# Designing a binder along an exposed strand edge of a DUF424 protein

Near the end of the target chain, an isoleucine sits on a strand that the binder extends with a strand of its own. Greasy side chains from the binder's first strand and from its helix both reach this residue. The target is a DUF424 family protein from Fervidicoccus fontis, and the binder is a 68-residue miniprotein.

Everything here is computed: the structures are models, and the outcomes come from a model's own score of the interface, not from an experiment.

Target sequence: MECKGFSLKVFYNERRKFVLVCDFELLGKKFVEGHYILDVSREYYEGECANEEEVAVQIKDADYVSLIGDQSVKLGINEGLVHKDAIVKVQGVPFAIFINTLT

Starting design: QRTFTVVLVPLPGDDEDEETFYVKFYDNDGDEVYEAYIRLPLDFGSSEDFAVDLFYLLRRILRSLLNQ

Co-folded model of the target and the binder:
Amino acid sequence: MECKGFSLKVFYNERRKFVLVCDFELLGKKFVEGHYILDVSREYYEGECANEEEVAVQIKDADYVSLIGDQSVKLGINEGLVHKDAIVKVQGVPFAIFINTLT
Amino acid sequence: QRTFTVVLVPLPGDDEDEETFYVKFYDNDGDEVYEAYIRLPLDFGSSEDFAVDLFYLLRRILRSLLNQ
Repeated sequence: MECKGFSLKVFYNERRKFVLVCDFELLGKKFVEGHYILDVSREYYEGECANEEEVAVQIKDADYVSLIGDQSVKLGINEGLVHKDAIVKVQGVPFAIFINTLT
Repeated sequence: QRTFTVVLVPLPGDDEDEETFYVKFYDNDGDEVYEAYIRLPLDFGSSEDFAVDLFYLLRRILRSLLNQ
């Protein structure tokens, strides 16, 4: 089945919730610009195919979120988790990190 | 509940210090509220160990800044 949404990967380390999100079409691609390397390796980023609502539920209570791609980063901004001025682009591909420090 | 958007700005180094970053922390209003210097491996998103290591490093920095 073709995924038209996101790759959503959720894992825990010492009771902290980590959520890795990328636009599904970016899986397996690598982008390099200056000092930045954005490697969307399937080993690291491939999770379950998910829609926008499923991703939004998971990122809201996460301790660490990484978002790669136009749609993933847009979702993070729309949920109020990521500020637009804190977006890094590598070969035009946006990437953002969000952390929660109160747990 | 304290949450932050994090920006890592690589700094040039004359001894090939590609692991040094200037870190900016933004609050939910878009204001830069903290800054620090850190050393990191430059391989973003290459493993779960990297995400875990980065999270705890950033959390440690922020806790230090908040306790001042």

That isoleucine is the target's Ile99. Around it lie the target's Phe18 and Tyr64, the polar Asn13 and the charged Arg16. Farther along the binder's first strand are the target's His35, Tyr36 and His83. Each design below modifies the parent, the best design so far, and replaces it only if predicted to be better.

## p.Phe4Leu, p.Val6Leu and p.Leu62Met

Problem: Can other greasy side chains serve around the target's Ile99? In the parent, strand residues Phe4 and Val6 pair backbone to backbone with the target's Ile99 and Ile97. Their side chains touch the target's Thr101 and Ile99, respectively. Leu62, on the helix, touches both Ile99 and Thr101.

Solution: Predicted affinity falls, and the parent stays. The model gives no trustworthy placement for this design, so its new contacts can't be read. Shape may matter here as well as greasiness, but the three substitutions can't be separated.

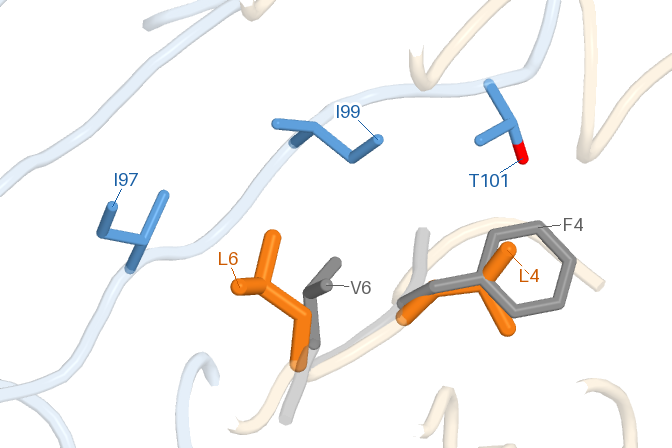
Close-up of p.Val6Leu and p.Phe4Leu near the target's Ile97, Ile99 and Thr101, with old side chains gray, new ones orange and target residues blue. Only one of the repeated predictions is pictured each time, with dashes for its possible hydrogen bonds; the text counts only contacts that most of the models share.

## p.Phe4Met, p.Pro10Met and p.Arg59Trp

Problem: What if two flexible methionines and a large tryptophan come in? Phe4 has the strand pairing and Thr101 contact already described. Pro10 rests against the target's His35 and Tyr36. Arg59, on the helix, lies near the target's Arg16, a like charge, while its side chain hydrogen-bonds to the backbone of the target's Thr103.

Solution: This combination is expected to hurt, and the parent is unchanged. Again the modelled pose is too uncertain to interpret. Tryptophan can't replace arginine's charge, but nothing shows which substitution matters most.

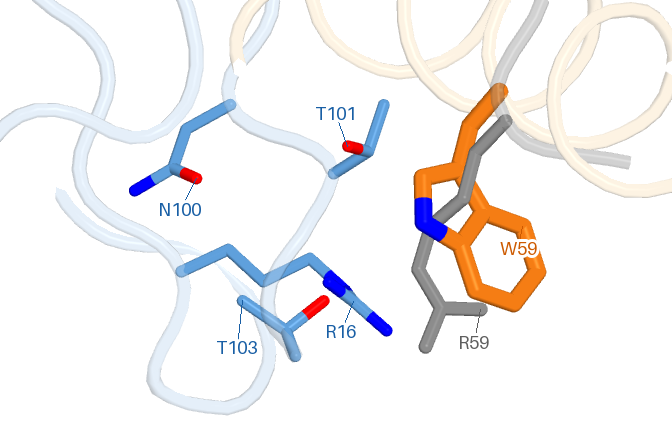
Close-up of p.Arg59Trp near the target's Arg16, Asn100, Thr101 and Thr103.

## p.Leu8Val and p.Asp29Glu

Problem: Does a shorter side chain on the strand, plus a longer acid in a loop, improve the fit? Leu8 makes a hydrogen bond through its backbone to the target's Tyr36. Asp29 is only marginally in contact with the target's His83.

Solution: Predicted affinity drops, so neither substitution is kept. Val8 now touches the target's Ile97, and the binder's Ala51 reaches the target's Tyr44, but Pro10 loses Tyr36. Glu29 remains marginal. The lost Pro10 contact may contribute, though the contacts alone don't settle it.

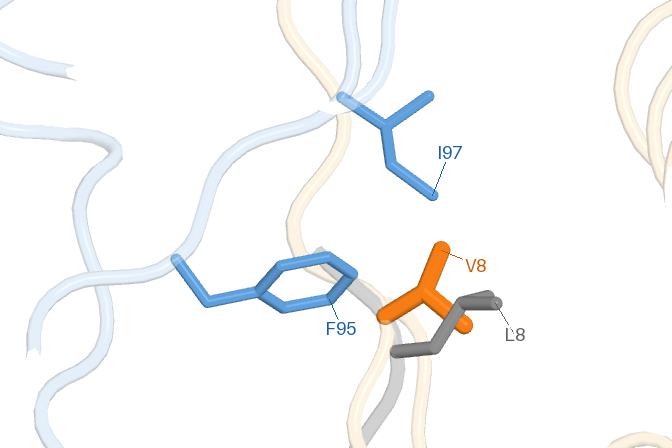
Close-up of p.Leu8Val near the target's Phe95 and Ile97, with the old binder laid onto the new pose.

## p.Thr5Ser and p.Val52Ser

Problem: Can two small serines replace slightly larger residues? Thr5, on the strand, hydrogen-bonds through its side chain to the backbone of the target's Leu81 and touches Val82 and Ala86. Val52, on the helix, lies against the target's Asn13 and Phe18.

Solution: Predicted affinity rises, and both serines carry forward. Ser5 now hydrogen-bonds to the backbone of the target's His83 and touches its side. Ser52 keeps Asn13 and Phe18. Nearby, the binder's Tyr26 gains contacts with His83 and Asp85, including a hydrogen bond to Asp85's backbone. Some helix contacts disappear, among them Leu58 and Leu62 with Ile99. Serine's small size and polarity probably suit these mixed surroundings, but the pair was tested together.

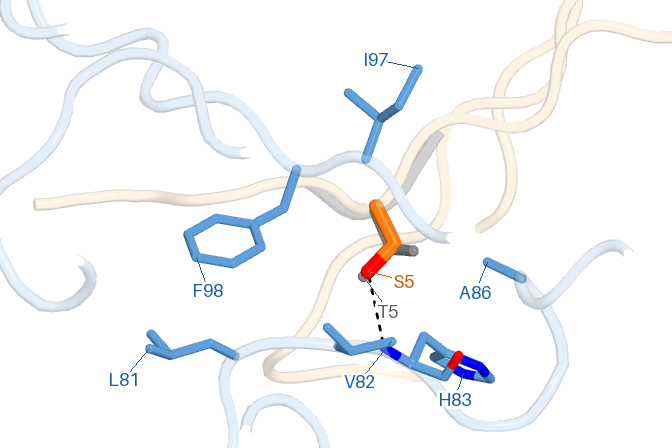
Close-up of p.Thr5Ser near the target's Leu81, Val82, His83, Ala86, Ile97 and Phe98.

## p.Arg2Lys, p.Val9Ile and p.Pro10Phe

Problem: Would more bulk along the strand help, alongside a swap of one positive charge for another? Arg2 pairs through its backbone with the target's Thr101. Val9 only grazes the target's Tyr36, while Pro10 sits on His35 and Tyr36.

Solution: Predicted affinity falls sharply; the parent keeps Arg2, Val9 and Pro10. Lys2 retains a backbone hydrogen bond to Thr101, and Ile9 gains Tyr36. Phe10, however, has only marginal contact with His35, Tyr36 and Ile37. Ser5 and Tyr26 both lose His83. Phenylalanine may be too bulky in proline's place, although three changes arrive together.

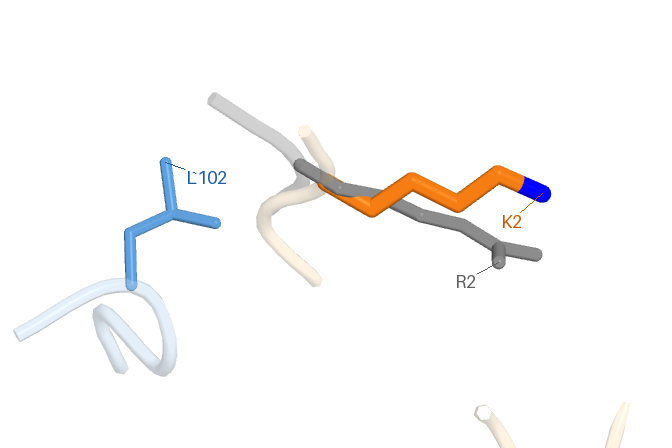
Close-up of p.Arg2Lys near the target's Leu102, with the old binder laid onto the new pose.

## p.Pro10Phe and p.Ser47Gly

Problem: How does Phe10 do in different company? Pro10 still covers the target's His35 and Tyr36. Ser47, at the start of the helix, lies at the fringe of the target's Tyr44.

Solution: This design, too, is expected to be much weaker, and it is set aside. Phe10 keeps only a faint contact with His35, and Gly47 stays at the fringe of Tyr44. Ser5 and Tyr26 lose His83 once more. Both designs with Phe10 share this pattern, which fits a poor match in size, but neither tests it alone.

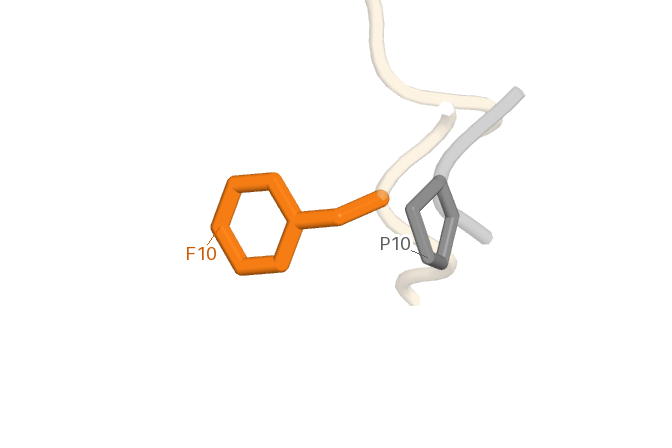
Close-up of p.Pro10Phe, with the old binder laid onto the new pose and no target residue near enough to be drawn.

## p.Pro12Ala and p.Leu62Met

Problem: Can a loop proline and a helix leucine both be exchanged? Pro12 touches the target's His35. In the current parent, Leu62 touches the target's Thr101.

Solution: The predicted loss is large, and the parent stands. The pose is again unreliable, so the fate of either contact is unknown. Alanine offers less surface to His35 than proline does, a possible but unproven reason.

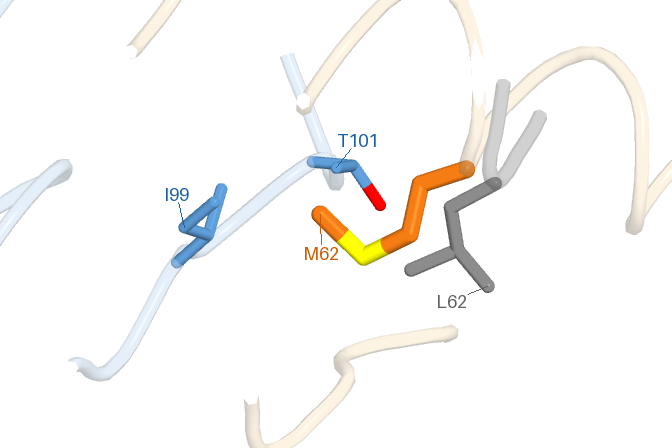
Close-up of p.Leu62Met near the target's Ile99 and Thr101.

## p.Asp27Glu, p.Ser47Ala and p.Leu62Ile

Problem: What do three conservative changes do together? Asp27, on the second strand, is barely within reach of the target's His83. Ser47 is just as marginal to Tyr44, and Leu62 lies on Thr101.

Solution: The combination is expected to help, and all three substitutions join the parent. Ala47 now makes proper contact with Tyr44, Ile62 keeps Thr101, and Glu27 remains marginal. The binder's Glu48 forms a salt bridge with the target's Lys9 and touches Phe11, while Tyr26 loses its hydrogen bond to Asp85. Nonpolar alanine plausibly suits the aromatic Tyr44, but credit can't be divided among the three.

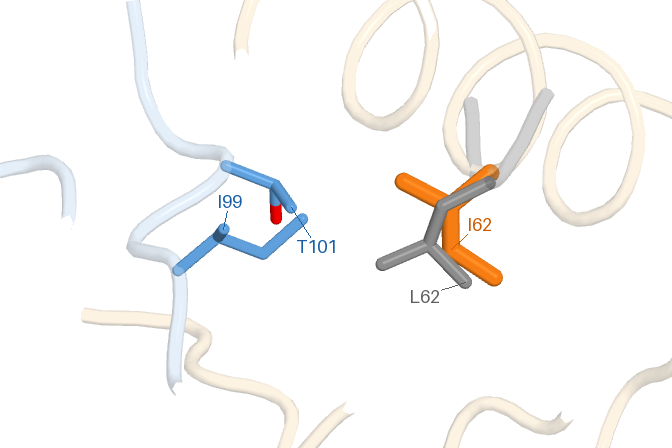
Close-up of p.Leu62Ile near the target's Ile99 and Thr101.

## p.Ser52His and p.Leu54Ile

Problem: Could a larger polar residue gain more from the target's Asn13? Ser52 touches Asn13 and Phe18. Leu54, nearby on the helix, lies against the target's Tyr64.

Solution: Predicted affinity falls a long way, and the parent is retained. His52 does gain a hydrogen bond to Asn13 and still touches Phe18. But Ile54 nearly loses Tyr64, and the binder's Tyr56 trades its contacts with Asn13 and Arg16 for a hydrogen bond to Glu14. The bulk of histidine may disturb its neighbors, if Ile54 isn't the cause.

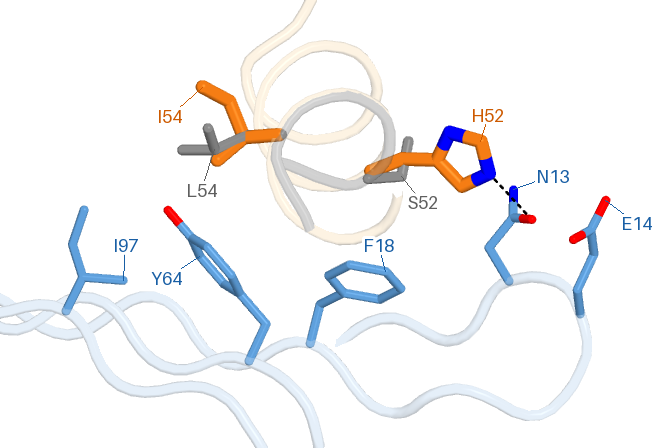
Close-up of p.Ser52His and p.Leu54Ile near the target's Asn13, Glu14, Phe18, Tyr64 and Ile97.

## p.Phe55Asn

Problem: Does the center of the helix face need a greasy ring? Phe55 touches the target's Arg16, Phe18, Asp63, Tyr64 and Ile99. This substitution is tested alone.

Solution: It is expected to hurt, and Phe55 remains. Asn55 keeps only Phe18 and Tyr64. New hydrogen bonds appear elsewhere, from the binder's Thr3 to Asn100 and from Asn28 to the backbone of Gly80, without making up the difference. A small polar side chain is likely a poor substitute among such greasy neighbors.

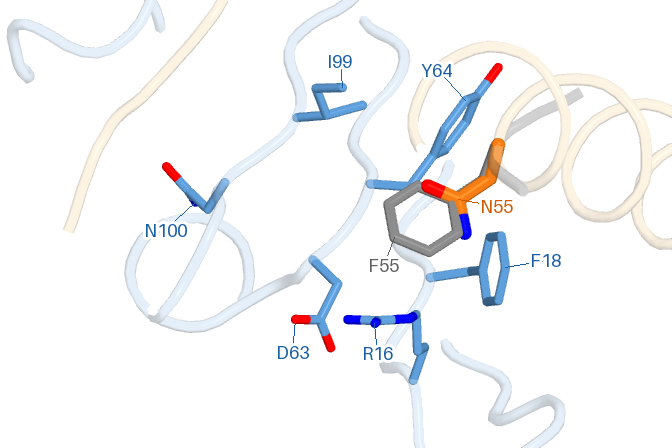
Close-up of p.Phe55Asn near the target's Arg16, Phe18, Asp63, Tyr64, Ile99 and Asn100.

## p.Val6Phe, p.Ser52Tyr and p.Phe55Trp

Problem: If rings suit this surface, would more of them suit it better? Val6 touches the target's Ile97 and Ile99, Ser52 touches Asn13 and Phe18, and Phe55 has the broad contacts just described.

Solution: Predicted affinity falls steeply, leaving the parent as it was. Phe6 keeps its contacts, Tyr52 adds Glu14, and Trp55 loses only Asp63. Yet Tyr56 loses its hydrogen bonds to Asn13, and Ser5 loses His83. Three larger side chains at once may crowd the interface.

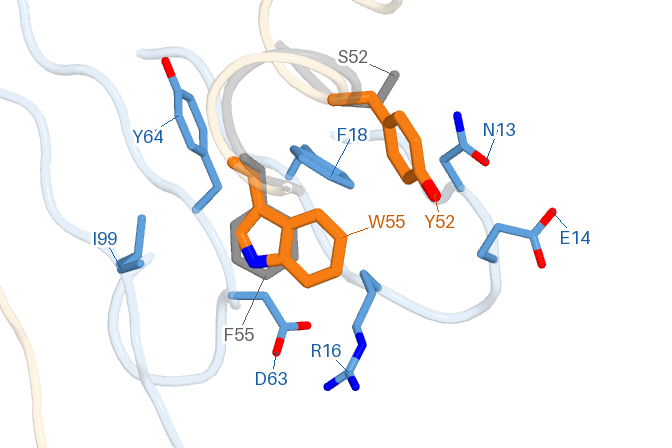
Close-up of p.Phe55Trp and p.Ser52Tyr near the target's Asn13, Glu14, Arg16, Phe18, Asp63, Tyr64 and Ile99.

## p.Val6Glu and p.Glu48Asn

Problem: What happens when one acid is added and another removed? Val6 lies on the target's Ile97 and Ile99. Glu48 forms a salt bridge with Lys9 and touches Phe11.

Solution: The design is predicted to be far weaker, and both original residues stay. Glu6 preserves the strand pairing and touches Ile99, but its side chain loses Ile97. Asn48 keeps a hydrogen bond to Lys9 without the charge attraction. A charge beside isoleucines and a lost salt bridge are both plausible costs.

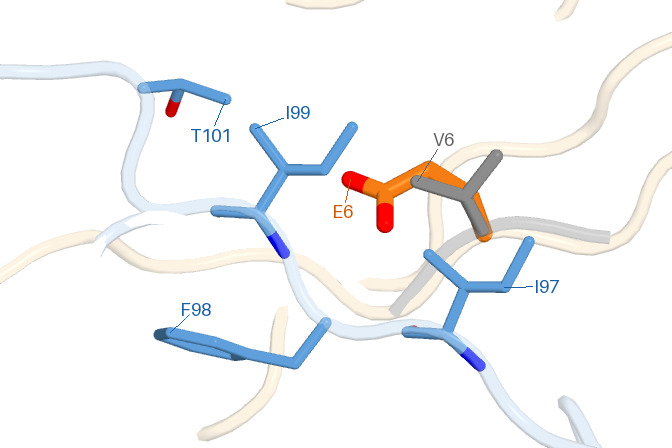
Close-up of p.Val6Glu near the target's Ile97, Phe98, Ile99 and Thr101.

## p.Phe55Tyr

Problem: Can the ring at position 55 carry a hydroxyl? Phe55 touches the target's Arg16, Phe18, Asp63, Tyr64 and Ile99, and this is the only change.

Solution: Predicted affinity is essentially unchanged, so the parent keeps Phe55. Tyr55 retains every one of those contacts and adds a hydrogen bond to the backbone of the target's Asn100. The gain may be offset by the cost of placing a polar group in greasy surroundings.

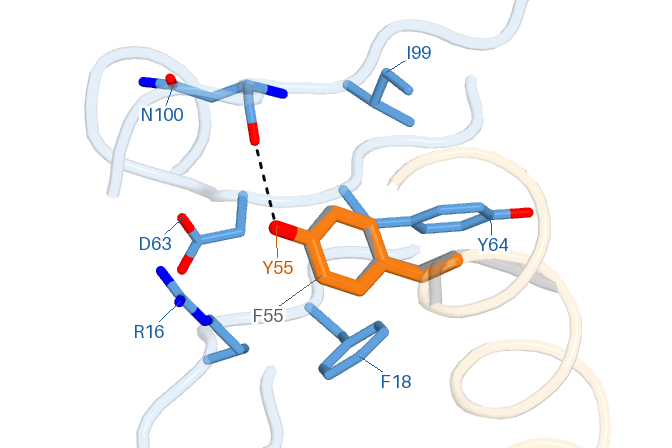
Close-up of p.Phe55Tyr near the target's Arg16, Phe18, Asp63, Tyr64, Ile99 and Asn100.

## p.Tyr56Trp, p.Leu58Tyr and p.Arg59Leu

Problem: Can the far part of the helix be made more greasy and aromatic? Tyr56 hydrogen-bonds to the target's Asn13, both side chain and backbone, and touches Arg16 and Phe18. Leu58 touches Ile99. Arg59 sits near the like-charged Arg16.

Solution: Predicted affinity falls heavily, and none of the three is adopted. Trp56 keeps one hydrogen bond to Asn13 but loses Phe18. Tyr58 holds Ile99, and Leu59 touches Thr101. Removing Arg59 doesn't clear the like charge, because the binder's Arg63 now comes near Arg16. Tyrosine's lost hydrogen bond is one likely cost among several.

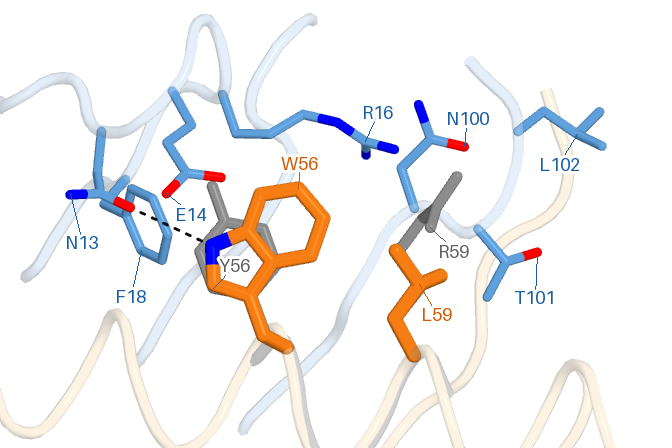
Close-up of p.Tyr56Trp and p.Arg59Leu near the target's Asn13, Glu14, Arg16, Phe18, Asn100, Thr101 and Leu102.

## p.Phe4Ala, p.Pro10Lys and p.Phe55Val

Problem: How much can three contact residues be trimmed or recast? Phe4 touches the target's Thr101, Pro10 covers His35 and Tyr36, and Phe55 spans the surface from Arg16 to Ile99.

Solution: The expected loss is large, and the parent holds. No dependable pose emerges, so individual contacts can't be compared. Two rings disappear together, which probably removes much greasy surface.

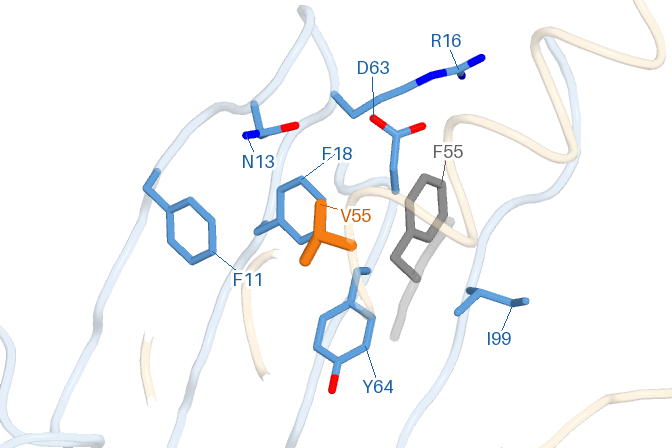
Close-up of p.Phe55Val near the target's Phe11, Asn13, Arg16, Phe18, Asp63, Tyr64 and Ile99, with the variant laid onto the earlier design's pose.

## p.Arg2Lys

Problem: What does lysine do at position 2 by itself? Arg2 makes two backbone hydrogen bonds to the target's Thr101, while its side chain touches Leu102.

Solution: Predicted affinity rises, and Lys2 enters the parent. Both backbone bonds remain, but the Leu102 contact goes. The contacts don't explain the gain. The earlier design containing Lys2 also carried Ile9 and Phe10, so its sharp fall need not be blamed on lysine.

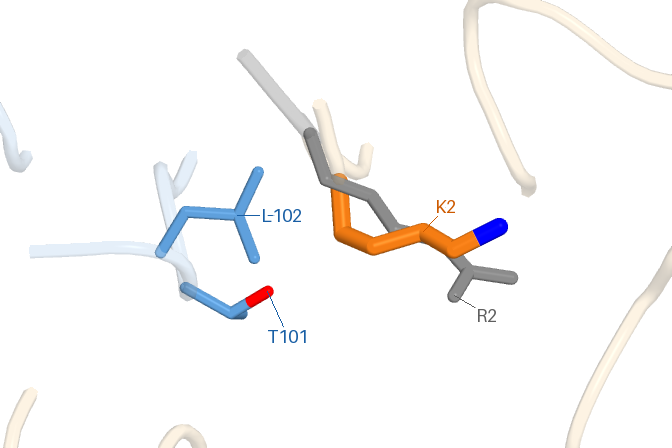
Close-up of p.Arg2Lys near the target's Thr101 and Leu102.

## The final design

The best design overall combines Lys2, Ser5, Glu27, Ala47, Ser52 and Ile62 with the rest of the starting sequence. Its predicted affinity is far higher than the starting design's, and its modelled interface is confident.

Final design: QKTFSVVLVPLPGDDEDEETFYVKFYENDGDEVYEAYIRLPLDFGSAEDFASDLFYLLRRIIRSLLNQ

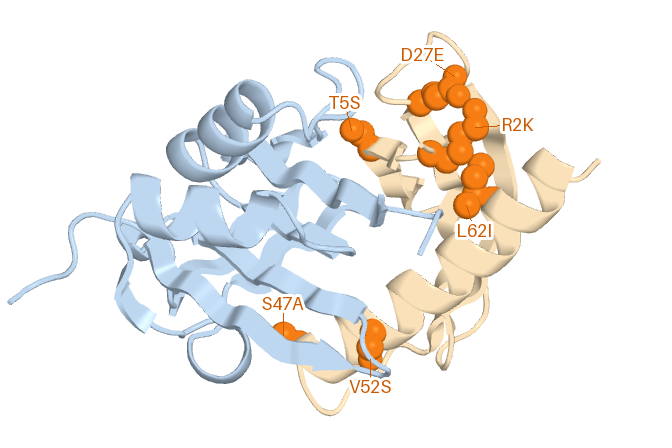
The whole final complex, with the target pale blue, the binder pale orange and the side chains that differ from the start shown as orange spheres.

## What this target wants from a binder

The predictions favor a binder strand paired with the target's Ile97, Ile99 and Thr101, with a helix covering the neighboring surface. The clearest lesson is at position 55: an aromatic ring of phenylalanine's size suits the patch around Phe18, Tyr64 and Ile99. Tyrosine does equally well, and asparagine does worse. Tryptophan and valine appear only in losing combinations.

On the strand, keep Phe4, Val6 and Pro10. Every design that changes any of them is predicted to be worse, though always alongside other substitutions. Avoid a charge at position 6, and be wary of bulk at position 10. Small, polar Ser5 looks suited to the region near His83, and lysine at position 2 is favored when tested alone.

On the helix, small Ser52 seems a better choice than histidine or tyrosine beside Asn13 and Phe18. Nonpolar Ala47 fits near Tyr44, Glu48 answers the positive charge of Lys9, and Tyr56 offers Asn13 both hydrogen bonding and a ring. At position 62, isoleucine appears in a winning combination and methionine only in losing ones. These helix lessons come from grouped substitutions, so they are sensible starting points that still need testing one at a time.